Target, a bacterial cytoplasmic protein: MNNPDLAKISDLKVDQKNLYREEVITDMKFATIRQLIPVLPDGQRDDRRNILFFGHTQIVTPGGALPLQFEIDAKSLKQAMDLFPEAVKKAFEELVEEMKEAQRRSESRIVVPGTPPGGKIVMP

Starting design, a 64-residue minibinder: GRRYRVEVWIRDGDGWLLLDADIMSERQVRRFLRKARRAVREAPSEEIADFLRTRLRIVIKRND

Predicted starting complex, target first:
């Protein structure tokens, strides 16, 4: 990538070998699935590459919506919908592992409290 | 008006990890709780709803 101070817009080029038509499917509640259909530069389907599926959901946090995005290993939209709950759980576990890794880097050990500290505890 | 520190914690085994926190007015706290409870009600399956109920905790502390 270009250094922002030295970069020129004219140096930013579309990678014509990595084009997809993106379709966004949502239930307007919990789930959004992005279906990426590979295309050639003229817009026709590129039959040599596989369709990709990505799931998106969000965790409600005090700072706003925290997006959670993950690939779904599916061959069809129906299969992607069927796999979505398990993919969400897997992505959540990966987030937890990343948080533990980040805590380990900033401190010499992970301290995992038995209960959250102080205040009023409210269950969702 | 009065301010609150609102925290979301994720359960990890027998312990908890802080996901996020912010300072909110009382009205903002009520709105946040409605959104959080709605997310559980509108989960795509009971499995996900139970997952959210057991893996997340909201902690509200006075910020004064």
């Amino acid at each position: 990538m270009n250094n922002p101070d030295l970069a020129k817009i004219s140096d930013l080029k579309v990678d014509q070998k990595n084009l997809y038509r993106e379709e966004v499917i949502t239930d307007m509640k919990f789930a959004t699935i992005r279906q990426l259909i590979p295309v050639l530069p003229d817009g026709q389907r590129d039959d040599r590459r596989n369709i990709l599926f990505f799931g998106h959901t969000q965790i409600v946090t005090p700072g706003g919506a925290l997006p959670l995005q993950f690939e779904i290993d599916a061959k069809s939209l129906k299969q992607a919908m069927d796999l979505f709950p398990e993919a969400v759980k897997k992505a959540f576990e990966e987030l937890v592992e990343e948080m533990k890794e980040a805590q380990r880097r900033s401190e010499s050990r992970i301290v995992v409290p038995g209960t959250p500290p102080g205040g009023k505890i409210v269950m969702p | 008006g009065r301010r609150y520190r609102v925290e979301v914690w994720i359960r990890d085994g027998d312990g908890w990890l802080l996901l996020d926190a912010d300072i909110m007015s009382e009205r903002q706290v009520r709105r946040f709780l409605r959104k959080a409870r709605r997310a559980v009600r509108e989960a795509p399956s009971e499995e996900i709803a139970d997952f959210l109920r057991t893996r997340l905790r909201i902690v509200i502390k006075r910020n004064d």

The site spanned several parts of the target. A helix presented P85, V88, F92, V96 and M99, a nonpolar face bordered by the charges of K89, E93 and K100, with F30 on a nearby loop. Target residues V60 to L66 formed a turn between strands, and a tail rich in proline and glycine ran from I110 to P124.

All structures and changes in binding described here were computed, not measured. Each round made one or more swaps in the baseline, the best binder so far.

Round 1. Carrying K to E at position 35, the binder was predicted to bind about as well as the starting design. Both side chains, on the binder's first helix, only grazed target V60, which probably explains why reversing the charge mattered so little. Binder I10 lost its contact with target M99 at no evident cost. The swap was not kept.

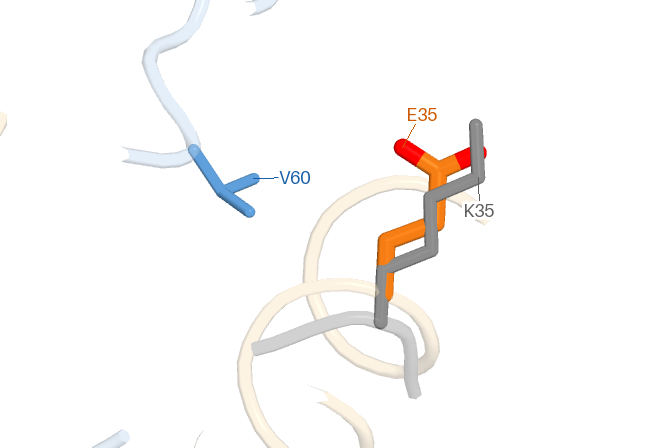
K to E at binder position 35, with the old side chain in gray, the new one in orange and target V60 in blue. These views use one predicted model apiece and draw its polar contacts as dashes; the discussion ignores those that don't recur across predictions.

Round 2. The variant with D to M at position 20 showed a loss in predicted affinity. On the binder's second strand, D20 had rested against target T61 and P62, hydrogen bonding to T61 and the backbone of G63. The variant could not be placed reliably, but methionine is a poor substitute for a carboxylate in such bonds, a likely reason for the loss. D20 stayed.

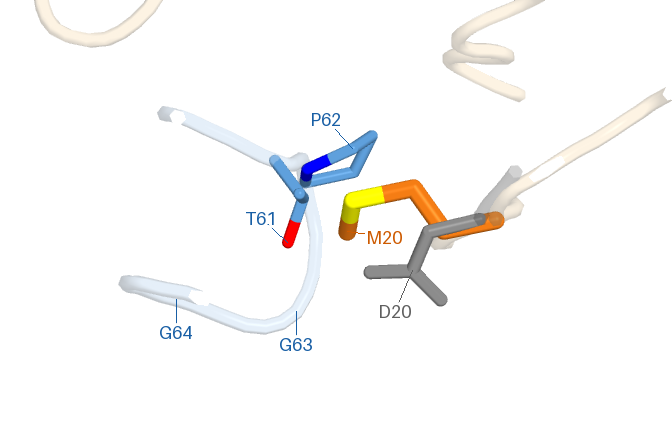
D to M at position 20, overlaid on the earlier design's pose, with target T61, P62, G63 and G64.

Round 3. With D to L at position 20 included, the binder was expected to underperform the baseline. Leucine resembles aspartate in shape, but its side chain cannot hydrogen bond to target T61 or G63. No dependable pose emerged, so the need for polar atoms at this turn remained an inference. The swap was dropped.

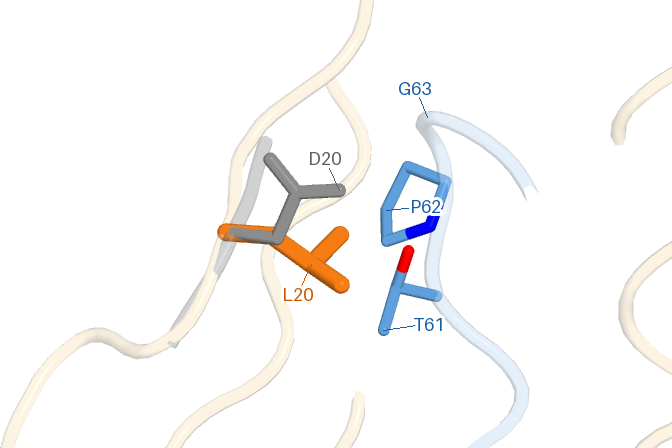
D to L at position 20, overlaid on the earlier design's pose, with target T61, P62 and G63.

Round 4. The predicted outcome of I to E at position 10, D to L at position 20 and F to L at position 51 was a large loss of binding. Binder I10, on the first strand, had lain against target F92, V96 and M99, and binder F51, on the second helix, against target K89 and F92. The new arrangement was uncertain, though a charge in that nonpolar patch would plausibly be costly. The loss exceeded that from the position 20 swap alone, but the excess could not be assigned to either partner. None was kept.

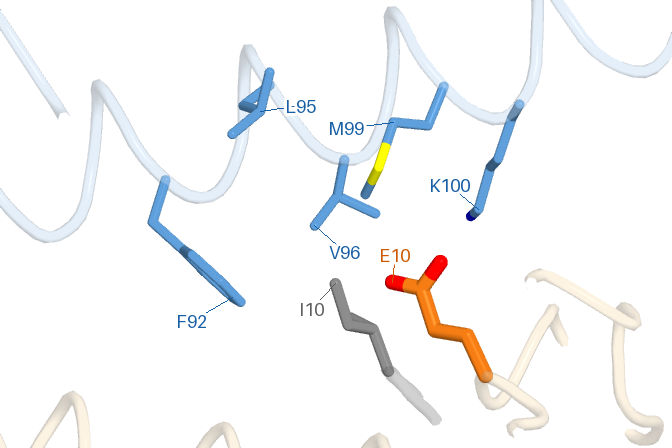
I to E at position 10, with target F92, L95, V96, M99 and K100.

Round 5. Here F to Q at position 32 sharply lowered predicted binding. From the binder's first helix, the ring had covered target V60, T61 and P62. The glutamine variant had no trustworthy pose, but a smaller, polar side chain would presumably shield that turn from water less well. F32 was retained.

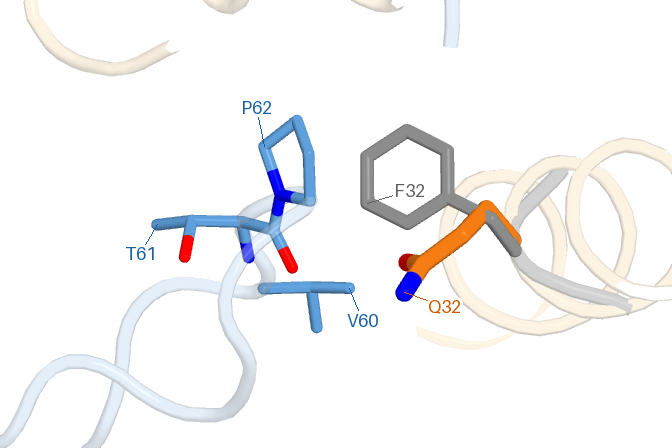
F to Q at position 32, overlaid on the earlier design's pose, with target V60, T61 and P62.

Round 6. Carrying F to N at position 51, the binder was predicted to bind far worse than the baseline. Binder F51 had met target K89 and F92, whose long carbon chain and ring both suit an aromatic neighbor. Asparagine was probably too short and polar to do the same, although its placement was unresolved. The baseline stood.

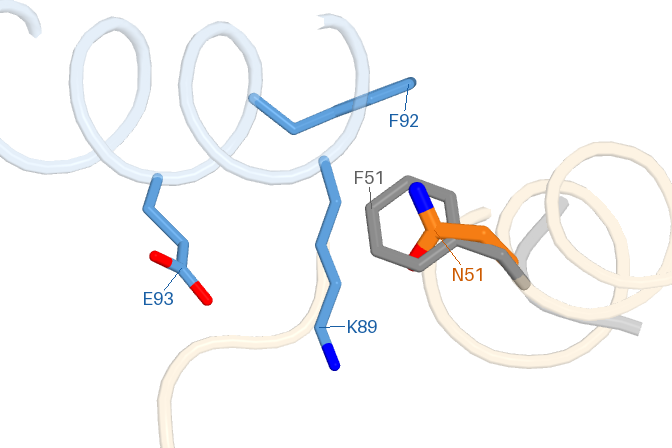
F to N at position 51, with target K89, F92 and E93.

Round 7. The variant with D to Y at position 12 showed a large loss in predicted affinity. D12, on the binder's first strand, had touched target V96 and formed a salt bridge with target K100. Tyrosine removed the charge and added bulk, and without a reliable structure either could have been responsible. It was discarded.

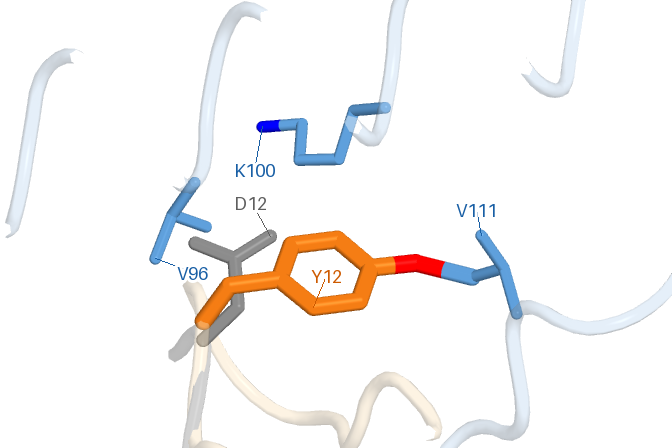
D to Y at position 12, with target V96, K100 and V111.

Round 8. With D to S at position 20, P to W at position 44 and L to V at position 56 included, the binder was expected to fall short of the baseline. Binder D20 had bonded to the target's turn, loop residue P44 had touched target F30, and L56 on the third strand had reached target F92. Shorter side chains at 20 and 56 or a bulky one at 44 might each have hurt, but the pose was uncertain and the effects were inseparable. All were dropped.

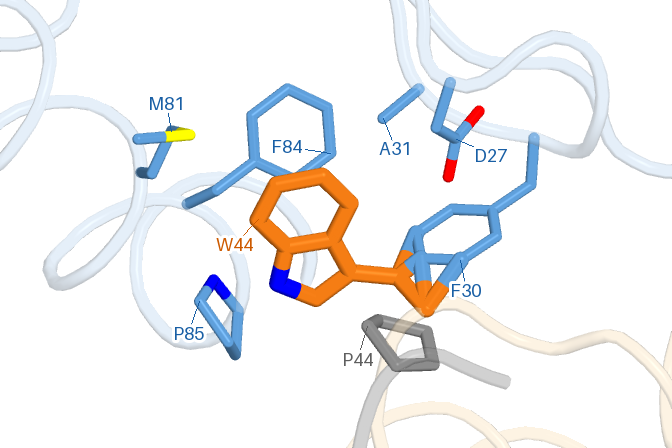
P to W at position 44, with target D27, F30, A31, M81, F84 and P85.

Round 9. The predicted outcome of W to Y at position 16, L to I at position 52 and V to N at position 59 was an improvement in binding. On the binder's third strand, N59 kept valine's contacts with target P116 and G119 and added a hydrogen bond to the backbone of target K120. On the second strand, Y16 leaned on target G114, giving up tryptophan's hydrogen bond to that residue's backbone and its contacts with target T115 and P116. Position 52, in the second helix, only brushed target P124 before and after, and binder D12 stopped packing against target K100.

The new bond to the tail was a plausible source of the gain, since an amide can satisfy exposed backbone where valine cannot, but this round isolated no swap. The triple variant became the baseline.

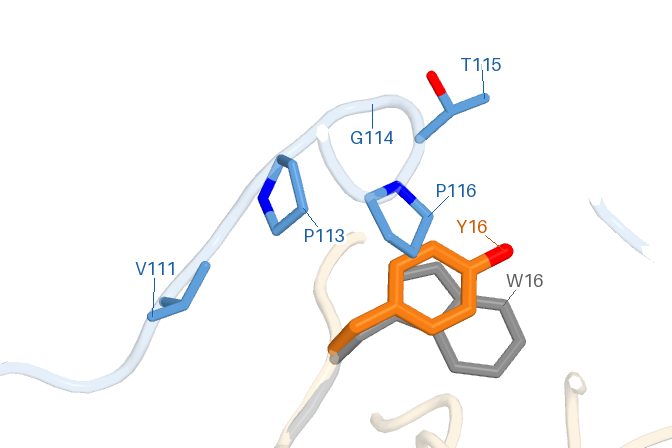
W to Y at position 16, with target V111, P113, G114, T115 and P116.

Round 10. Here D to L at position 20, now on the new baseline, greatly lowered predicted binding. Again the variant could not be positioned with confidence. The swaps carried forward had apparently not relieved the need for aspartate's hydrogen bonds to target T61 and G63, and D20 remained.

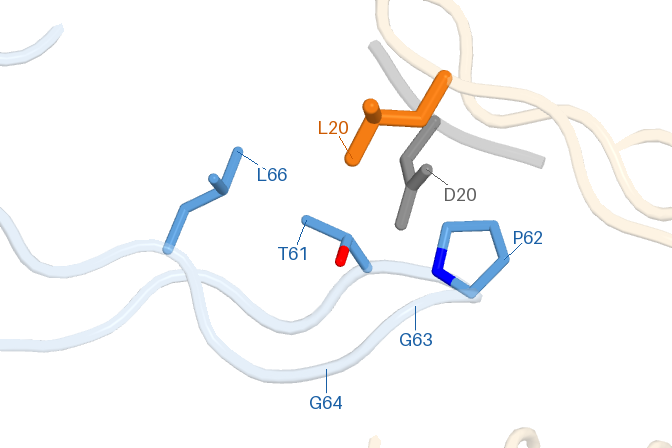
D to L at position 20, with target T61, P62, G63, G64 and L66.

Round 11. Carrying L to Y at position 17, the binder was predicted to bind worse than the baseline. This second-strand residue kept its contact with target K100 and also reached Q103. Meanwhile binder D12 gained contact with target V96 but came close to target E93 and E97. Repulsion among those acidic groups may have outweighed the added packing. L17 stayed.

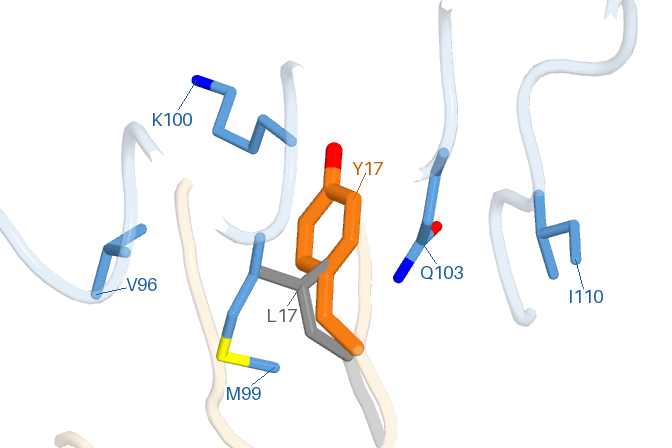
L to Y at position 17, with target V96, M99, K100, Q103 and I110.

Round 12. The variant with I to L at position 48 showed a gain in predicted affinity. Both isomers, on the binder's second helix, sat against target F30, P85 and V88, so their own contacts did not explain it. Elsewhere, binder R37 gained contact with target P124, binder A43 with target F30, and binder P44 with target P85. Leucine branches farther from the backbone and suits helices better, which may have let the neighboring loop settle closer. This became the baseline.

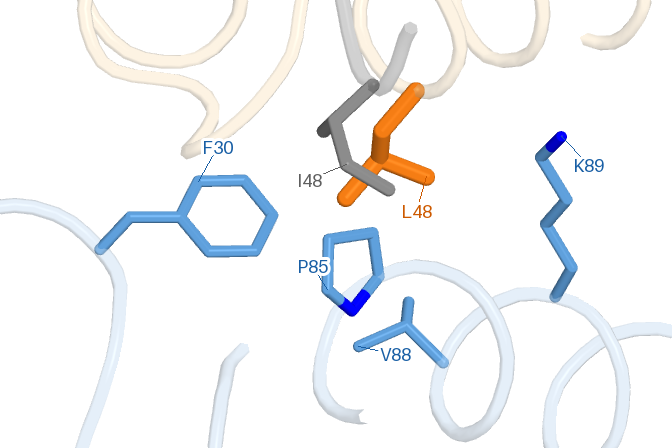
I to L at position 48, with target F30, P85, V88 and K89.

Round 13. With L to N at position 17, P to G at position 44 and L to F at position 48 included, the binder was expected to trail the baseline badly. Binder L17 had contacted target K100 and V111, while binder P44 and L48 shared the patch around target F30 and P85. No credible pose was obtained. Lost nonpolar surface, a looser loop and crowding by the ring were all possible causes, and the set was rejected.

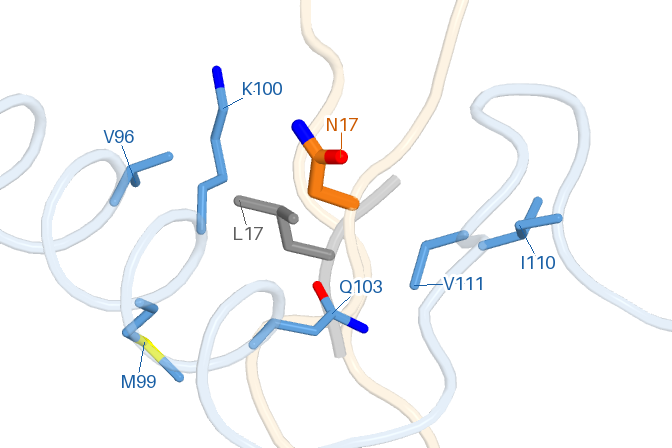
L to N at position 17, with target V96, M99, K100, Q103, I110 and V111.

Round 14. Here I to L at position 52 raised predicted binding. In the baseline, binder I52 touched target F30, whereas leucine reached both F30 and F92, suggesting a better fit between the rings. Binder D12, A36 and L56 gained contacts with target V96, V60 and P124 respectively, although binder K61 lost a hydrogen bond to the backbone of target P117. The swap restored the starting residue and was carried forward, a reminder that not every member of a successful group of swaps is worth keeping.

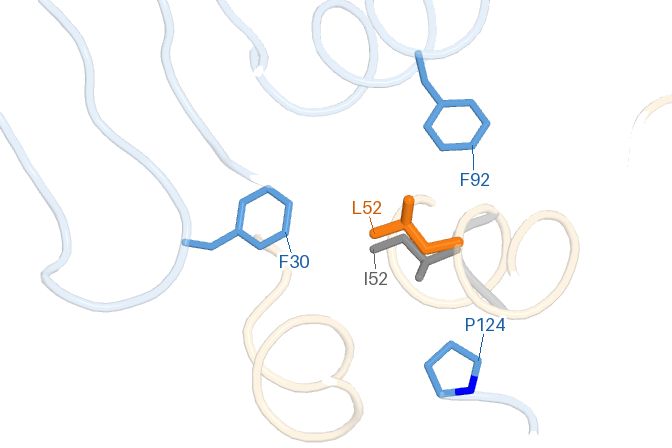
I to L at position 52, with target F30, F92 and P124.

Round 15. Carrying N to Y at position 59, the binder was predicted to bind much like the baseline. Tyrosine added packing against target P116 and K120 and exchanged the hydrogen bond to the K120 backbone for bonds to the backbone of target P117 and G119. Binder L56 lost touch with target P124. The gains and losses seemed to cancel, and N59 was retained.

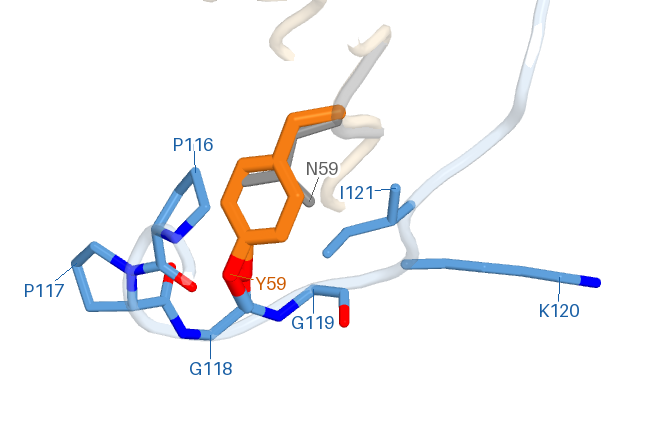
N to Y at position 59, with target residues P116 through I121.

Round 16. The variant with F to L at position 51 showed a large loss in predicted affinity. Leucine still touched target K89 and F92, but perhaps lacked the broad, flat face that the ring had offered. Binder W9, A36 and P44 also lost contacts with target V112, V60 and P85 respectively, while binder L33 gained target V122, hinting at a wider shift. F51 stayed.

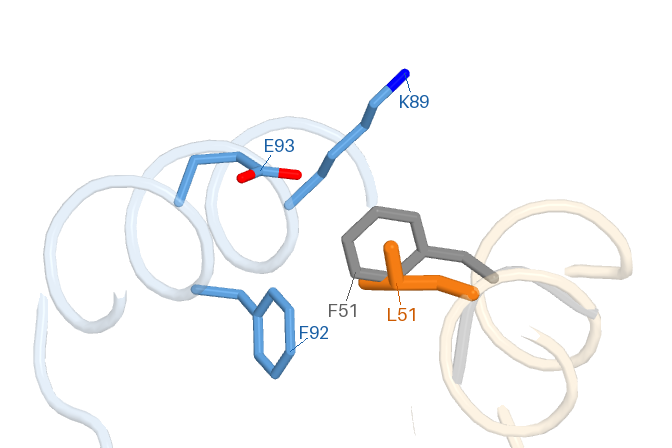
F to L at position 51, with target K89, F92 and E93.

Round 17. With L to F at position 48 included, the binder was expected to underperform the baseline by a wide margin. The ring kept target V88 but left F30 and P85 for K89. Binder A43 also came off target F30, and binder W9 and A36 off target V112 and V60. Phenylalanine was probably too large for the space leucine had filled, and it was not adopted.

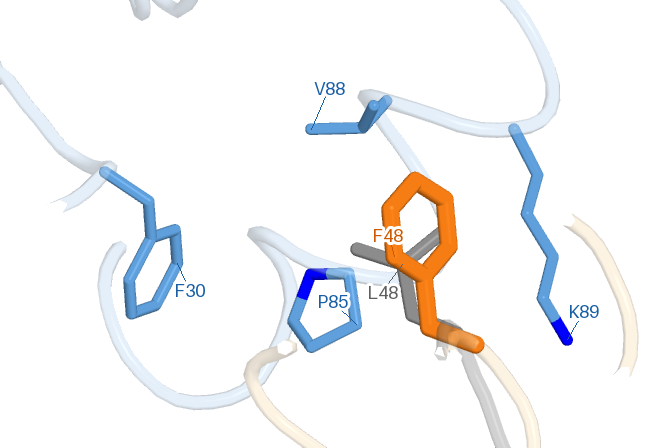
L to F at position 48, with target F30, P85, V88 and K89.

Round 18. The predicted outcome of A to G at position 43 was a loss of binding. Alanine in this binder loop had rested on target F30, which glycine hardly reached, and binder L52 lost its contact with the same ring. Removing the methyl group may have cost both packing and loop stiffness. A43 was kept.

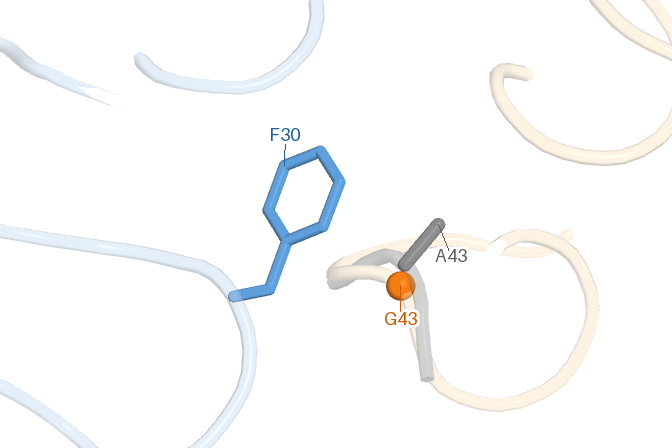
A to G at position 43, with target F30.

Round 19. Here L to A at position 48 steeply lowered predicted binding. Leucine had spanned target F30, P85 and V88, while alanine made no consistent contact. Binder D12, A36 and A43 also lost packing against target V96, V60 and F30 respectively. Alanine seemed too small to fill the patch, and L48 remained.

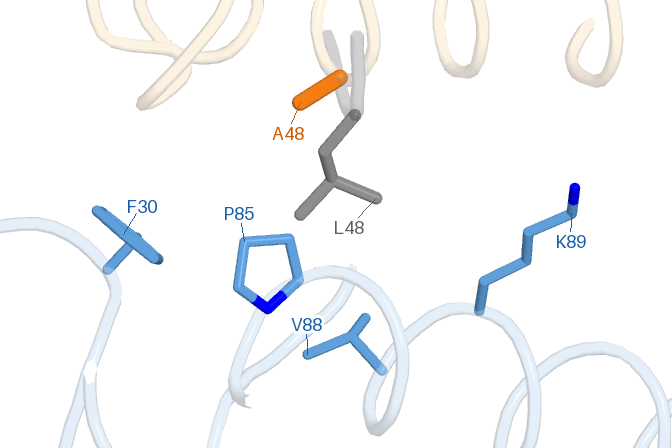
L to A at position 48, with target F30, P85, V88 and K89.

The best design was the baseline set in round 14, predicted to bind far better than the start. Its net swaps were W to Y at position 16, I to L at position 48 and V to N at position 59, and its interface was modelled with confidence.

Final sequence: GRRYRVEVWIRDGDGYLLLDADIMSERQVRRFLRKARRAVREAPSEELADFLRTRLRINIKRND

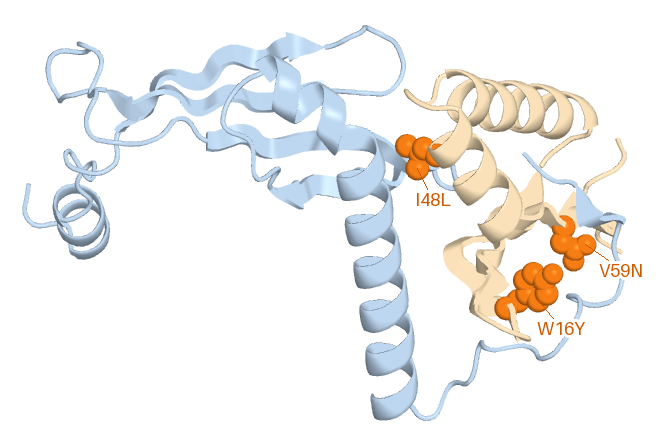
The final complex, with the target in pale blue, the binder in pale orange and the side chains that differ from the start as orange spheres.

Against this target, the predictions favored closely fitted nonpolar side chains over F30 and the helix bearing F92. Binder position 48 did best with leucine, less well with isoleucine and far worse with phenylalanine or alanine. Leucine was also preferred to isoleucine at 52, phenylalanine to leucine or asparagine at 51, and alanine to glycine at 43. At the target's T61 turn, the favored pairing was a ring at binder position 32 and a hydrogen-bonding aspartate at 20. Near target K100, aspartate at binder position 12 and leucine at 17 each did better than tyrosine.

Along the target's tail, binder I58 and I60 paired backbone to backbone with target V122 and K120, and binder position 59 accepted either asparagine or tyrosine, both able to hydrogen bond. The predictions argued against nonpolar replacements for binder D20, against removing the rings at 32 and 51, and against resizing the side chain at 48.